Questions and answers on a minibinder for a spider Pre-C2HC domain protein

The target is the Pre-C2HC domain-containing protein from Araneus ventricosus, possibly one domain of it.
Target sequence: MGIPTVCPVISEQITSRFLLPYIPLETSLQELTDELEAENTIKIHEDRRFLSDKSRNIATEIVLVTTYGNNIPQHIKLWLTRQEISLFIDKPRQCRKCFSFSHPTSKCKNESTCEICGEQHNIQSCTSPTMTCILCKGPHKATDLKCPKSEEERKSLNLNV
Starting binder sequence: SRLRDRARRLYLKFRGQPFLRDFVESMFQLLELAGENPRKARRTARHQARILERNPNYSDADEVLRFIKLVEEKIRRQ

Here is the predicted structure of the unmutated complex.
Amino acid sequence: MGIPTVCPVISEQITSRFLLPYIPLETSLQELTDELEAENTIKIHEDRRFLSDKSRNIATEIVLVTTYGNNIPQHIKLWLTRQEISLFIDKPRQCRKCFSFSHPTSKCKNESTCEICGEQHNIQSCTSPTMTCILCKGPHKATDLKCPKSEEERKSLNLNV
Amino acid sequence: SRLRDRARRLYLKFRGQPFLRDFVESMFQLLELAGENPRKARRTARHQARILERNPNYSDADEVLRFIKLVEEKIRRQ
Repeated sequence: MGIPTVCPVISEQITSRFLLPYIPLETSLQELTDELEAENTIKIHEDRRFLSDKSRNIATEIVLVTTYGNNIPQHIKLWLTRQEISLFIDKPRQCRKCFSFSHPTSKCKNESTCEICGEQHNIQSCTSPTMTCILCKGPHKATDLKCPKSEEERKSLNLNV
Repeated sequence: SRLRDRARRLYLKFRGQPFLRDFVESMFQLLELAGENPRKARRTARHQARILERNPNYSDADEVLRFIKLVEEKIRRQ
């Protein structure tokens, strides 16, 4: 028996995340976790307070809830109320050929480009001494999650909360 | 009781408003909880008040918020 080609990698548990607004700052996250699990059919991996962008690490009333599994209920029961929730998206879908956010790779009509430098070659053959994002021309890979274009798309996808 | 009468009036007044409906429908449950498990009732009332205070349409919720704060006060005196 050799090592299989599809080694049983300990598969990361599938998780889903959603935003839960209006959680008072004095409510502890453990208290929130306990109530969520008691009233809903979910198992919580982690709760984390969203921080204010303008106030640099000041906690907000928005909690990012990470659950085990890929099933998120449409509504959450919490303290005799029912709240509608939506999925949180932290990595927008990106074409792997041209790195646009406007289409899936399978529908891309553009030439394949290198995510490191934006030239038309295989990334494994890239000899560029610097990184140049094809989307914003900044000094990072086109796949960098901190790219301004990636951040714009992520914000757009999450505004439905 | 005075709180039950107020809950009935608020239910009738606001049951047609989607955001407030859940709160006014739960008022009798909150009062029952206040008698049976005051600590959980206080925690529930406190959280509901916070939600109402943070809602963009807060002015529509003033009467409901006042009821919830009266429940909190009643529990505190027990």
Every structure and every change in binding described here is computed by a prediction model; none of it has been measured in a lab.

1. Q: The starting binder is the first reference, the design each variant is compared with. Its T44 sits on helix 3 and packs against W79 and L80 of the target. Hey, T44R: good idea or bad idea for binding?
A: Bad idea; predicted binding drops sharply, and the reference stays as it is. The model cannot place R44 at the interface with any confidence. A likely reason is that a long, charged arginine is a poor match for a spot where a small residue met the largely apolar W79 and L80.

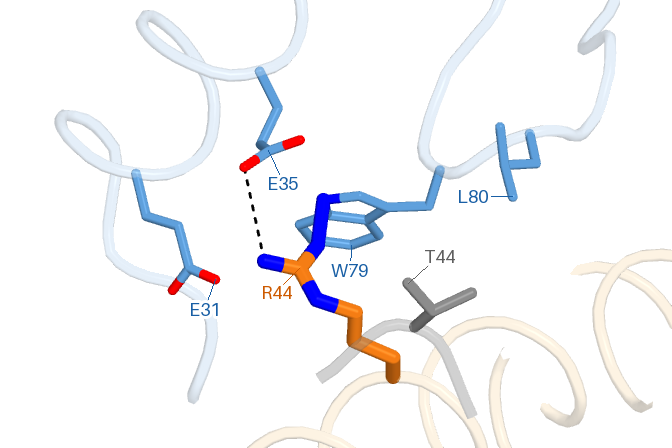
T44R in close-up, with the old side chain in gray, the new one in orange, and the target's E31, E35, W79 and L80 in blue. Throughout, dashed lines are the polar contacts of just the one model drawn; the text counts only contacts that most of the models share.

2. Q: Further along helix 3, the reference's R50 packs on the target's P24 and forms a salt bridge with the target's E26. Does the R50Q variant bind the target less well than the reference?
A: No, just as well, by prediction, so the mutation is not carried forward. Q50 still packs on P24, but it has no charge and the salt bridge to E26 is gone. Elsewhere, the binder's R54 no longer packs on the target's Y22. The even result suggests that the charge pairing with E26 adds little here, perhaps because the contact with P24 survives.

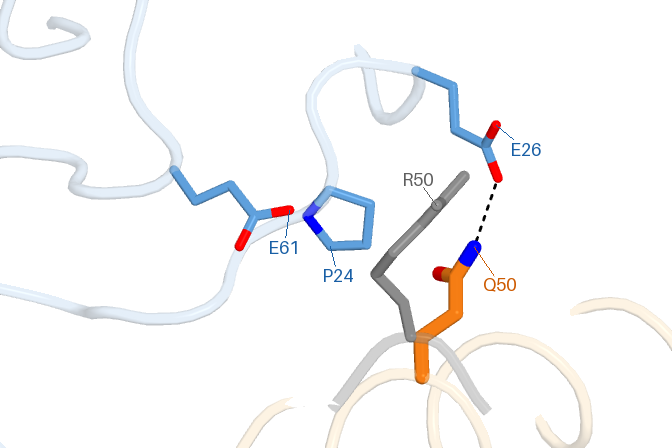
R50Q in close-up, with the target's P24, E26 and E61.

3. Q: R43, also on helix 3, packs on the target's E31 and pairs with it in a salt bridge. Would R43W be a gain or a loss for binding to the target?
A: Neither one, according to the prediction, and the reference is unchanged. W43 packs on both E31 and W79 of the target. Around it the contacts are reshuffled: the binder's R39 and K40 now form salt bridges with the target's E31 and E35, and H47 packs on Y22. In exchange, Q48 loses its hydrogen bond to the backbone of W79, R50 leaves P24, and R54 loses its salt bridge with E61. The gains and losses may simply offset each other.

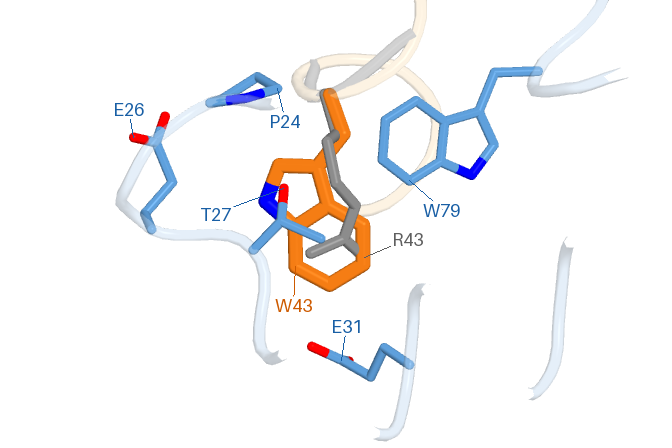
R43W in close-up, with the old binder laid onto the new pose and the target's P24, E26, T27, E31 and W79 shown.

4. Q: L30 lies on helix 2, where it packs on the target's L80. If we swap in the L30Q variant, does the binder hold onto the target any differently?
A: Yes, it is predicted to lose much of its hold, and L30 is kept. The model finds no reliable placement for Q30. Leucine against leucine is an apolar contact, and glutamine brings a polar group to it, which probably costs more than it returns.

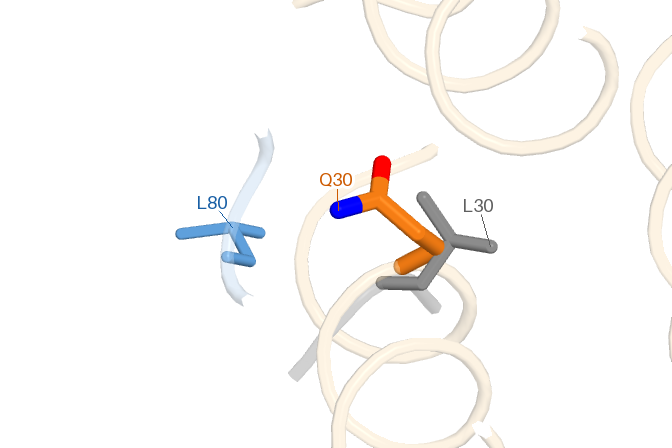
L30Q in close-up, with the target's L80.

5. Q: Back to T44 on helix 3, which in the reference touches the target's W79 and L80. Can you tell me, please, whether binding to the target gets worse or better with the T44A variant?
A: Better, most likely: the predicted gain is a plain one, and T44A becomes part of the new reference. A44 still packs on W79 but no longer on L80. Other binder residues shift as well: R39 now forms a salt bridge with the target's E31, K40 forms one with E35, and R50 packs on Y22 instead of P24. Alanine is small and apolar, so it may let the helix sit more comfortably against W79, while the bulky, charged arginine tried earlier could not.

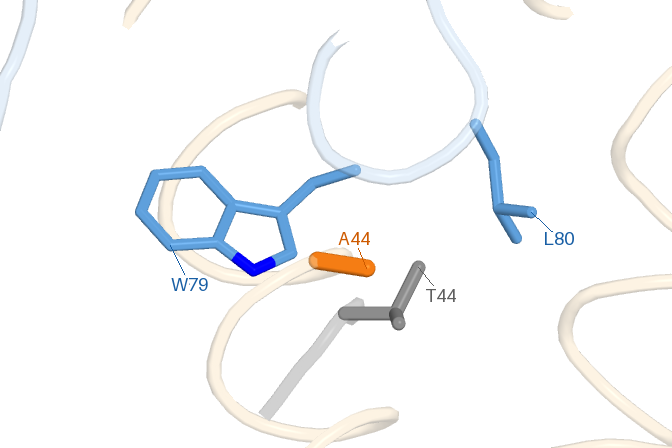
T44A in close-up, with the target's W79 and L80.

6. Q: With A44 now in the reference, L30 on helix 2 still packs on the target's L80. Hey, L30I: good idea or bad idea for binding?
A: Bad idea; binding is predicted to fall sharply, and the reference keeps L30. As with glutamine, the model gives no dependable position for the new side chain. Isoleucine is as apolar as leucine and about the same size, so polarity cannot be the explanation this time. The different branching of the side chain may matter, but the contacts alone do not show why the loss is so large.

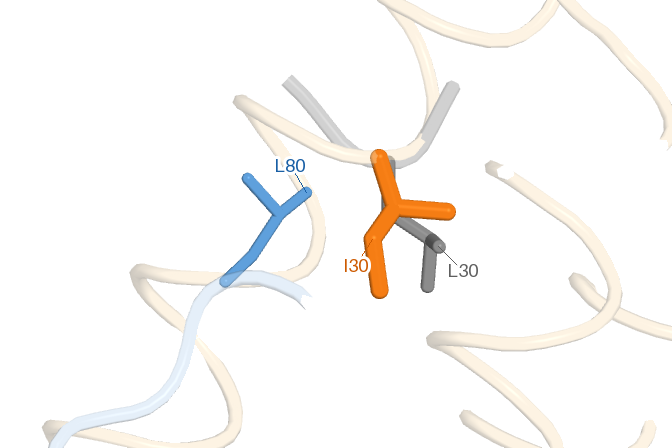
L30I in close-up, with the target's L80.

7. Q: R54, toward the end of helix 3, packs on the target's Y22 in the current reference. Does the R54N variant bind the target less well than the reference?
A: No, the prediction has it binding just as well, and R54 stays. The shorter, uncharged N54 still packs on Y22. Two other binder residues lose contacts: F23 no longer packs on the target's T81, and N55 no longer packs on Y22. Keeping the touch on Y22 may be enough at this position, with no clear need for a full charge.

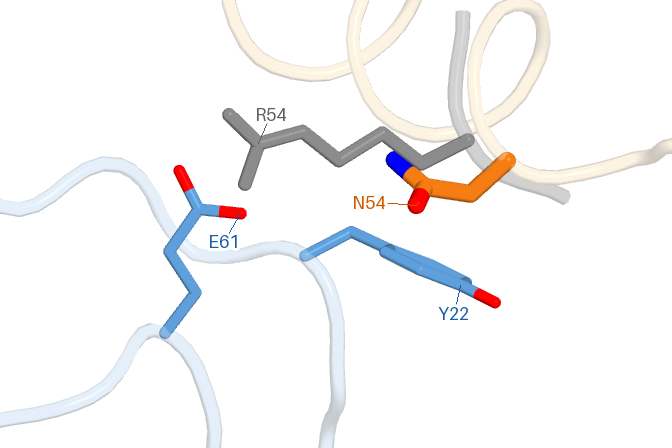
R54N in close-up, with the target's Y22 and E61.

8. Q: K40, near the start of helix 3, forms salt bridges with two acidic residues of the target, E35 and E39. Would K40L be a gain or a loss for binding to the target?
A: A loss, by prediction, and a plain one; the reference is unchanged. L40 only grazes E35 and W79. The binder's H47 also stops packing on L78, and N55 on Y22. Leucine has no charge to offer the two glutamates, which is the likeliest reason for the drop.

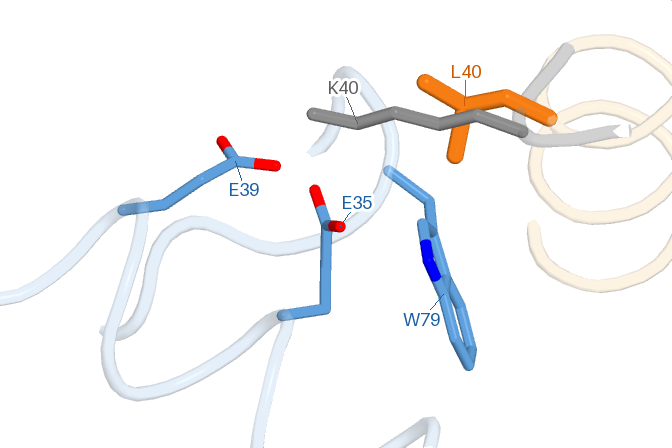
K40L in close-up, with the target's E35, E39 and W79.

9. Q: F23, on helix 2, packs on the target's T81. If we swap in the F23M variant, does the binder hold onto the target any differently?
A: Yes, it is predicted to lose hold badly, so F23 remains. M23 makes no lasting contact with the target, and the binder's N55 leaves Y22. Methionine is apolar too but lacks the aromatic ring, which may be what this position needs. Some doubt remains, because the R54N variant also lost the contact between F23 and T81 without a predicted penalty.

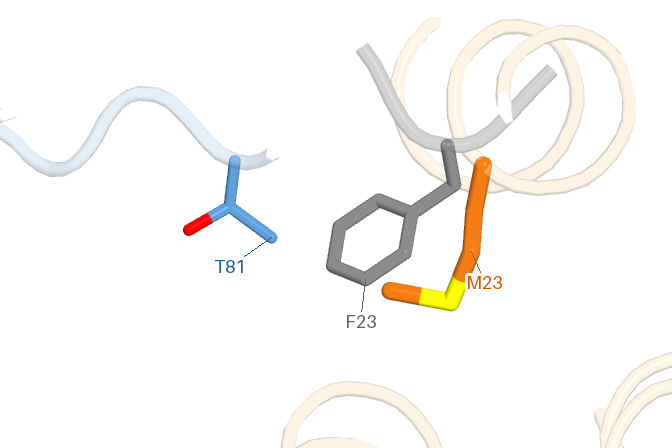
F23M in close-up, with the target's T81.

10. Q: K40 on helix 3 again, with its salt bridges to the target's E35 and E39. Can you tell me, please, whether binding to the target gets worse or better with the K40S variant?
A: Worse, most likely, and by a large margin in the prediction; K40 stays. S40 is too short to keep any steady contact with the target. Elsewhere, the binder's A44 gains a contact with L80, while R43 no longer packs on E31 and N55 no longer packs on Y22. Serine gives up both the reach and the positive charge of lysine, a reasonable explanation for the loss.

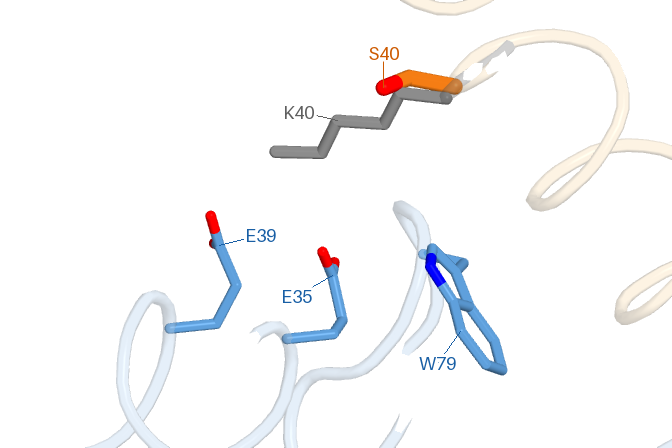
K40S in close-up, with the target's E35, E39 and W79.

11. Q: L30 on helix 2 packs on the target's L80. Hey, L30F: good idea or bad idea for binding?
A: Bad idea; predicted binding drops, though less severely than with glutamine or isoleucine, and L30 is retained. F30 does keep the contact with L80, but the neighboring F23 no longer packs on T81. Phenylalanine is apolar, so the trouble may lie in its greater bulk, which could crowd this part of the interface.

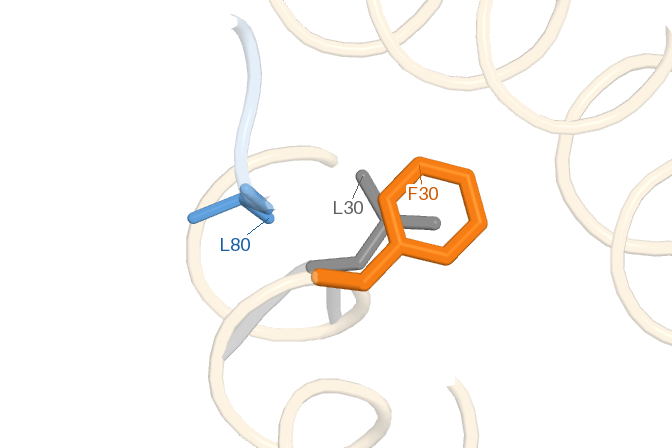
L30F in close-up, with the target's L80.

12. Q: Another replacement for K40, the helix 3 lysine that bridges to the target's E35 and E39: does the K40H variant bind the target less well than the reference?
A: Yes, far less well, by prediction, and the reference does not change. H40 makes a hydrogen bond to E35, but both salt bridges are gone. Histidine is shorter than lysine and usually mostly uncharged near neutral pH, so a single hydrogen bond probably does not make up for what is lost.

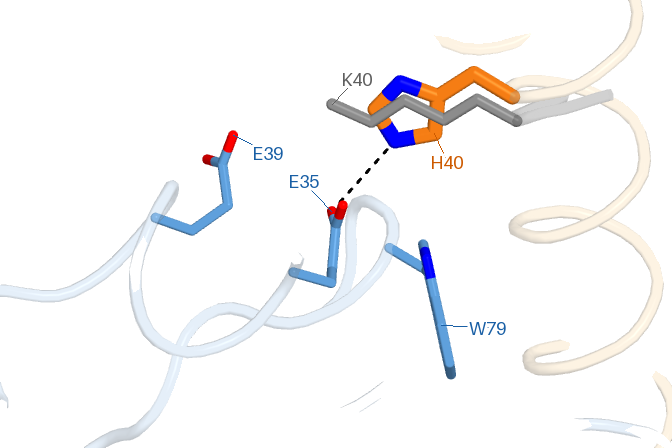
K40H in close-up, with the target's E35, E39 and W79.

13. Q: In the middle of helix 3, the side chain of Q48 hydrogen-bonds to the backbone of the target's W79, and the residue also packs on T81. Would Q48R be a gain or a loss for binding to the target?
A: A loss, and a large one in the prediction, so Q48 is kept. The model cannot settle on a position for R48. Arginine can also form hydrogen bonds, so it is more likely that its extra length and charge do not suit a place filled by a neutral, medium-sized side chain.

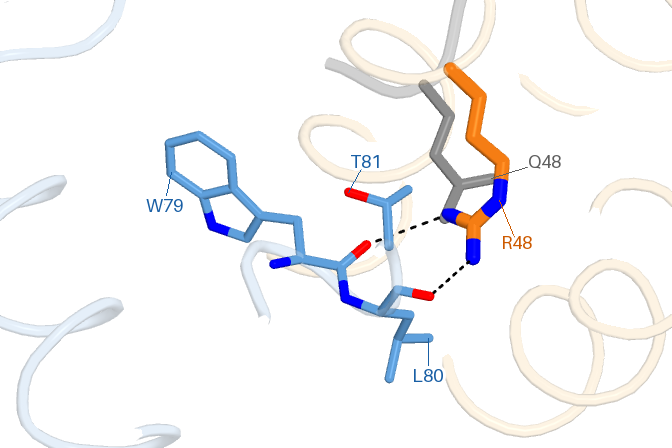
Q48R in close-up, with the target's W79, L80 and T81.

14. Q: In the current reference, R43 on helix 3 packs on the target's E31 and W79 and forms a salt bridge with E31. If we swap in the R43N variant, does the binder hold onto the target any differently?
A: Yes, it is predicted to hold on better, a plain gain, and R43N joins T44A in the reference. N43 replaces the salt bridge with a hydrogen bond to E31 and still packs on W79. The binder's R46 loses its salt bridge with E26. One possible reading is that a full charge is not needed at 43, since the binder's R39 already pairs with E31, and a smaller polar residue fits well beside W79.

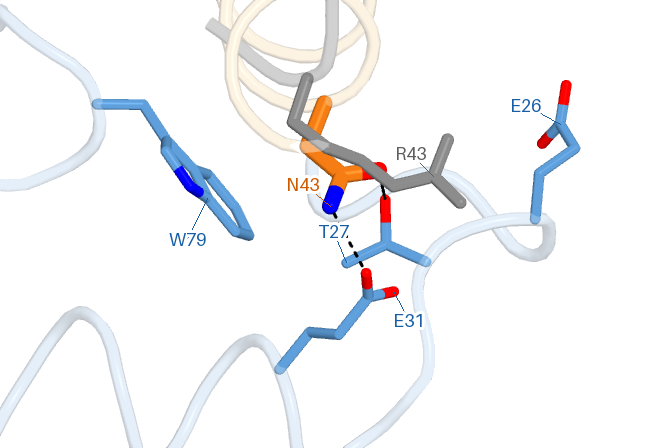
R43N in close-up, with the target's E26, T27, E31 and W79.

15. Q: H47, on helix 3, packs on the target's Y22, L78 and W79 and hydrogen-bonds to Q83. Can you tell me, please, whether binding to the target gets worse or better with the H47Y variant?
A: Better, most likely; the predicted improvement is plain, and H47Y is carried forward with T44A and R43N. Y47 packs on Y22, I23, L78, W79, T81 and Q83, a wider set of neighbors than histidine had, though the hydrogen bond to Q83 is no longer seen. Tyrosine's larger aromatic ring probably covers more of this mostly apolar patch.

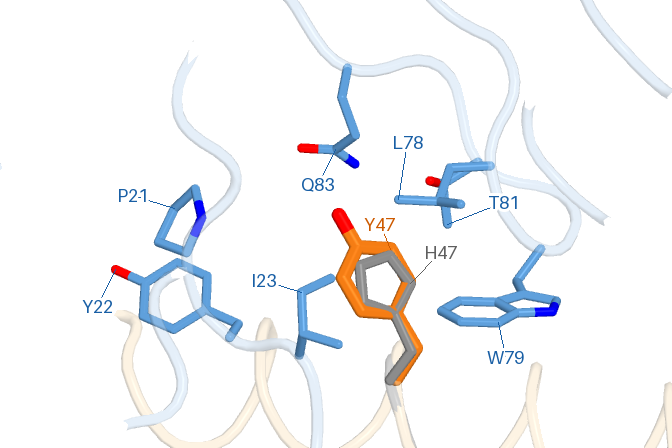
H47Y in close-up, with the target's P21, Y22, I23, L78, W79, T81 and Q83.

16. Q: F67 sits on helix 4 and makes no steady contact with the target. Hey, F67L: good idea or bad idea for binding?
A: Bad idea; binding is predicted to drop, and F67 stays. L67 does not touch the target either, and the one change seen at the interface is a new contact between the binder's A44 and L80. The contacts therefore do not explain the loss. Perhaps the phenylalanine helps the binder hold its own shape, and the smaller leucine does so less well.

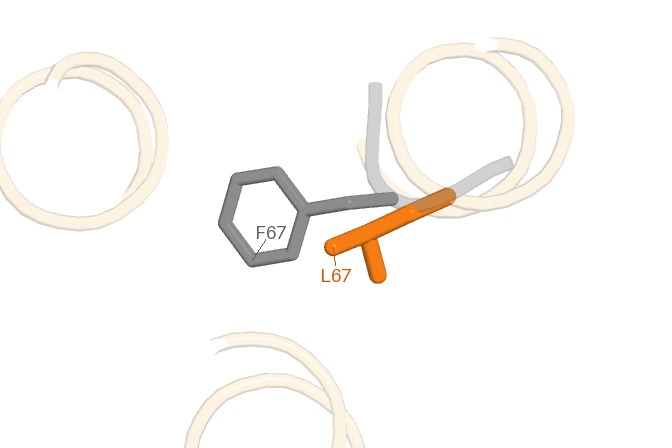
F67L in close-up, where no target residue is close enough to be drawn.

17. Q: K40 on helix 3 still forms salt bridges with the target's E35 and E39. Does the K40R variant bind the target less well than the reference?
A: No, just as well, the prediction says, and lysine is kept. R40 holds both salt bridges and also packs on E35. Arginine is long and positively charged like lysine, which fits the even result and sets it apart from the leucine, serine and histidine variants.

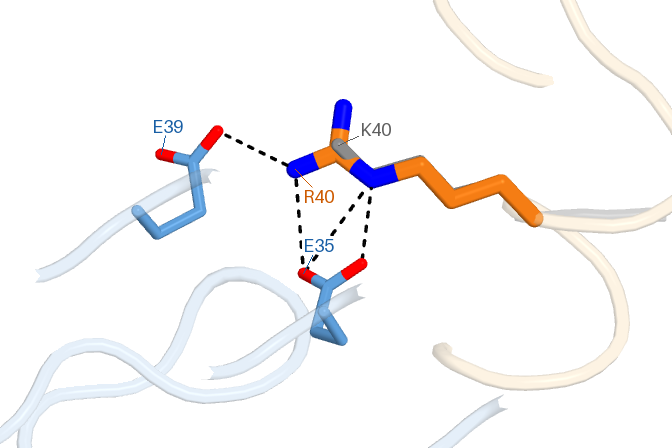
K40R in close-up, with the target's E35 and E39.

18. Q: D22, on helix 2, only brushes against the target's R82. Would D22E be a gain or a loss for binding to the target?
A: Neither one, by prediction, so the reference keeps D22. E22 packs on T81 and its side chain hydrogen-bonds to the backbone of R82, while the binder's R46 and Y47 both come to pack on P24. Glutamate has the same charge as aspartate and a longer reach, which may account for the new contacts, but they bring no predicted benefit.

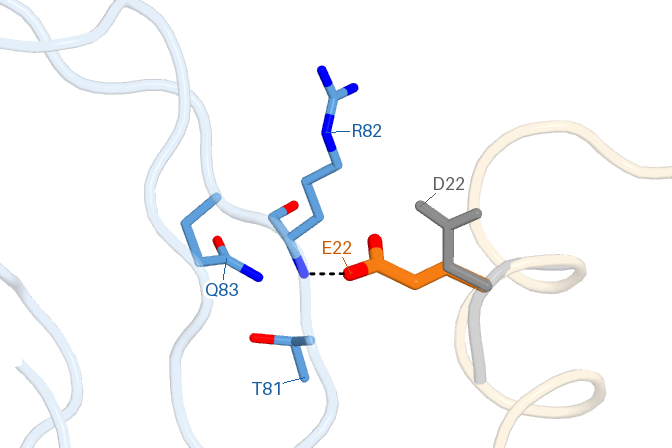
D22E in close-up, with the target's T81, R82 and Q83.

The best design overall is therefore the starting binder with T44A, R43N and H47Y, and it is predicted to bind far better than the start.
Final binder sequence: SRLRDRARRLYLKFRGQPFLRDFVESMFQLLELAGENPRKARNAARYQARILERNPNYSDADEVLRFIKLVEEKIRRQ

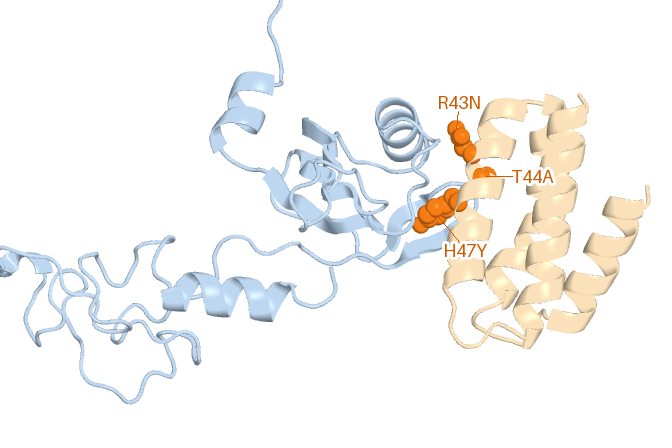
The whole final complex, with the target in pale blue, the binder in pale orange, and the side chains that differ from the start as orange spheres.

What does this target want from a binder? The predictions favor a helix that lies along the target's W79 and Y22, with a second helix reaching L80. Position 44 should be small: alanine improves on threonine, and arginine is a poor choice. Position 47 favors a broad aromatic residue, with tyrosine ahead of histidine. At 43, asparagine, which is polar and modest in size, does better than arginine; tryptophan only matched arginine, though it was tried before T44A was in place.

Position 40 needs a long, positively charged side chain to face E35 and E39. Lysine and arginine serve equally well there, while leucine, serine and histidine all cost binding. Position 30 favors leucine itself against L80, since glutamine, isoleucine and phenylalanine all fall short; being apolar is not enough. At 48, the predictions favor keeping glutamine, with its hydrogen bond to the backbone of W79, over arginine. F23 is best left alone as well, although its contact with T81 may not be the whole reason.

Other positions are more forgiving. Glutamine at 50, asparagine at 54 and glutamate at 22 each leave predicted binding about where it was, so extra contacts or charges there need not pay off. R39, which pairs with E31, and I51, which packs on Y22, belong to the final interface but were never varied, so their importance is untested. Finally, the predictions advise care away from the interface too: F67 touches nothing on the target, yet changing it to leucine is expected to weaken binding.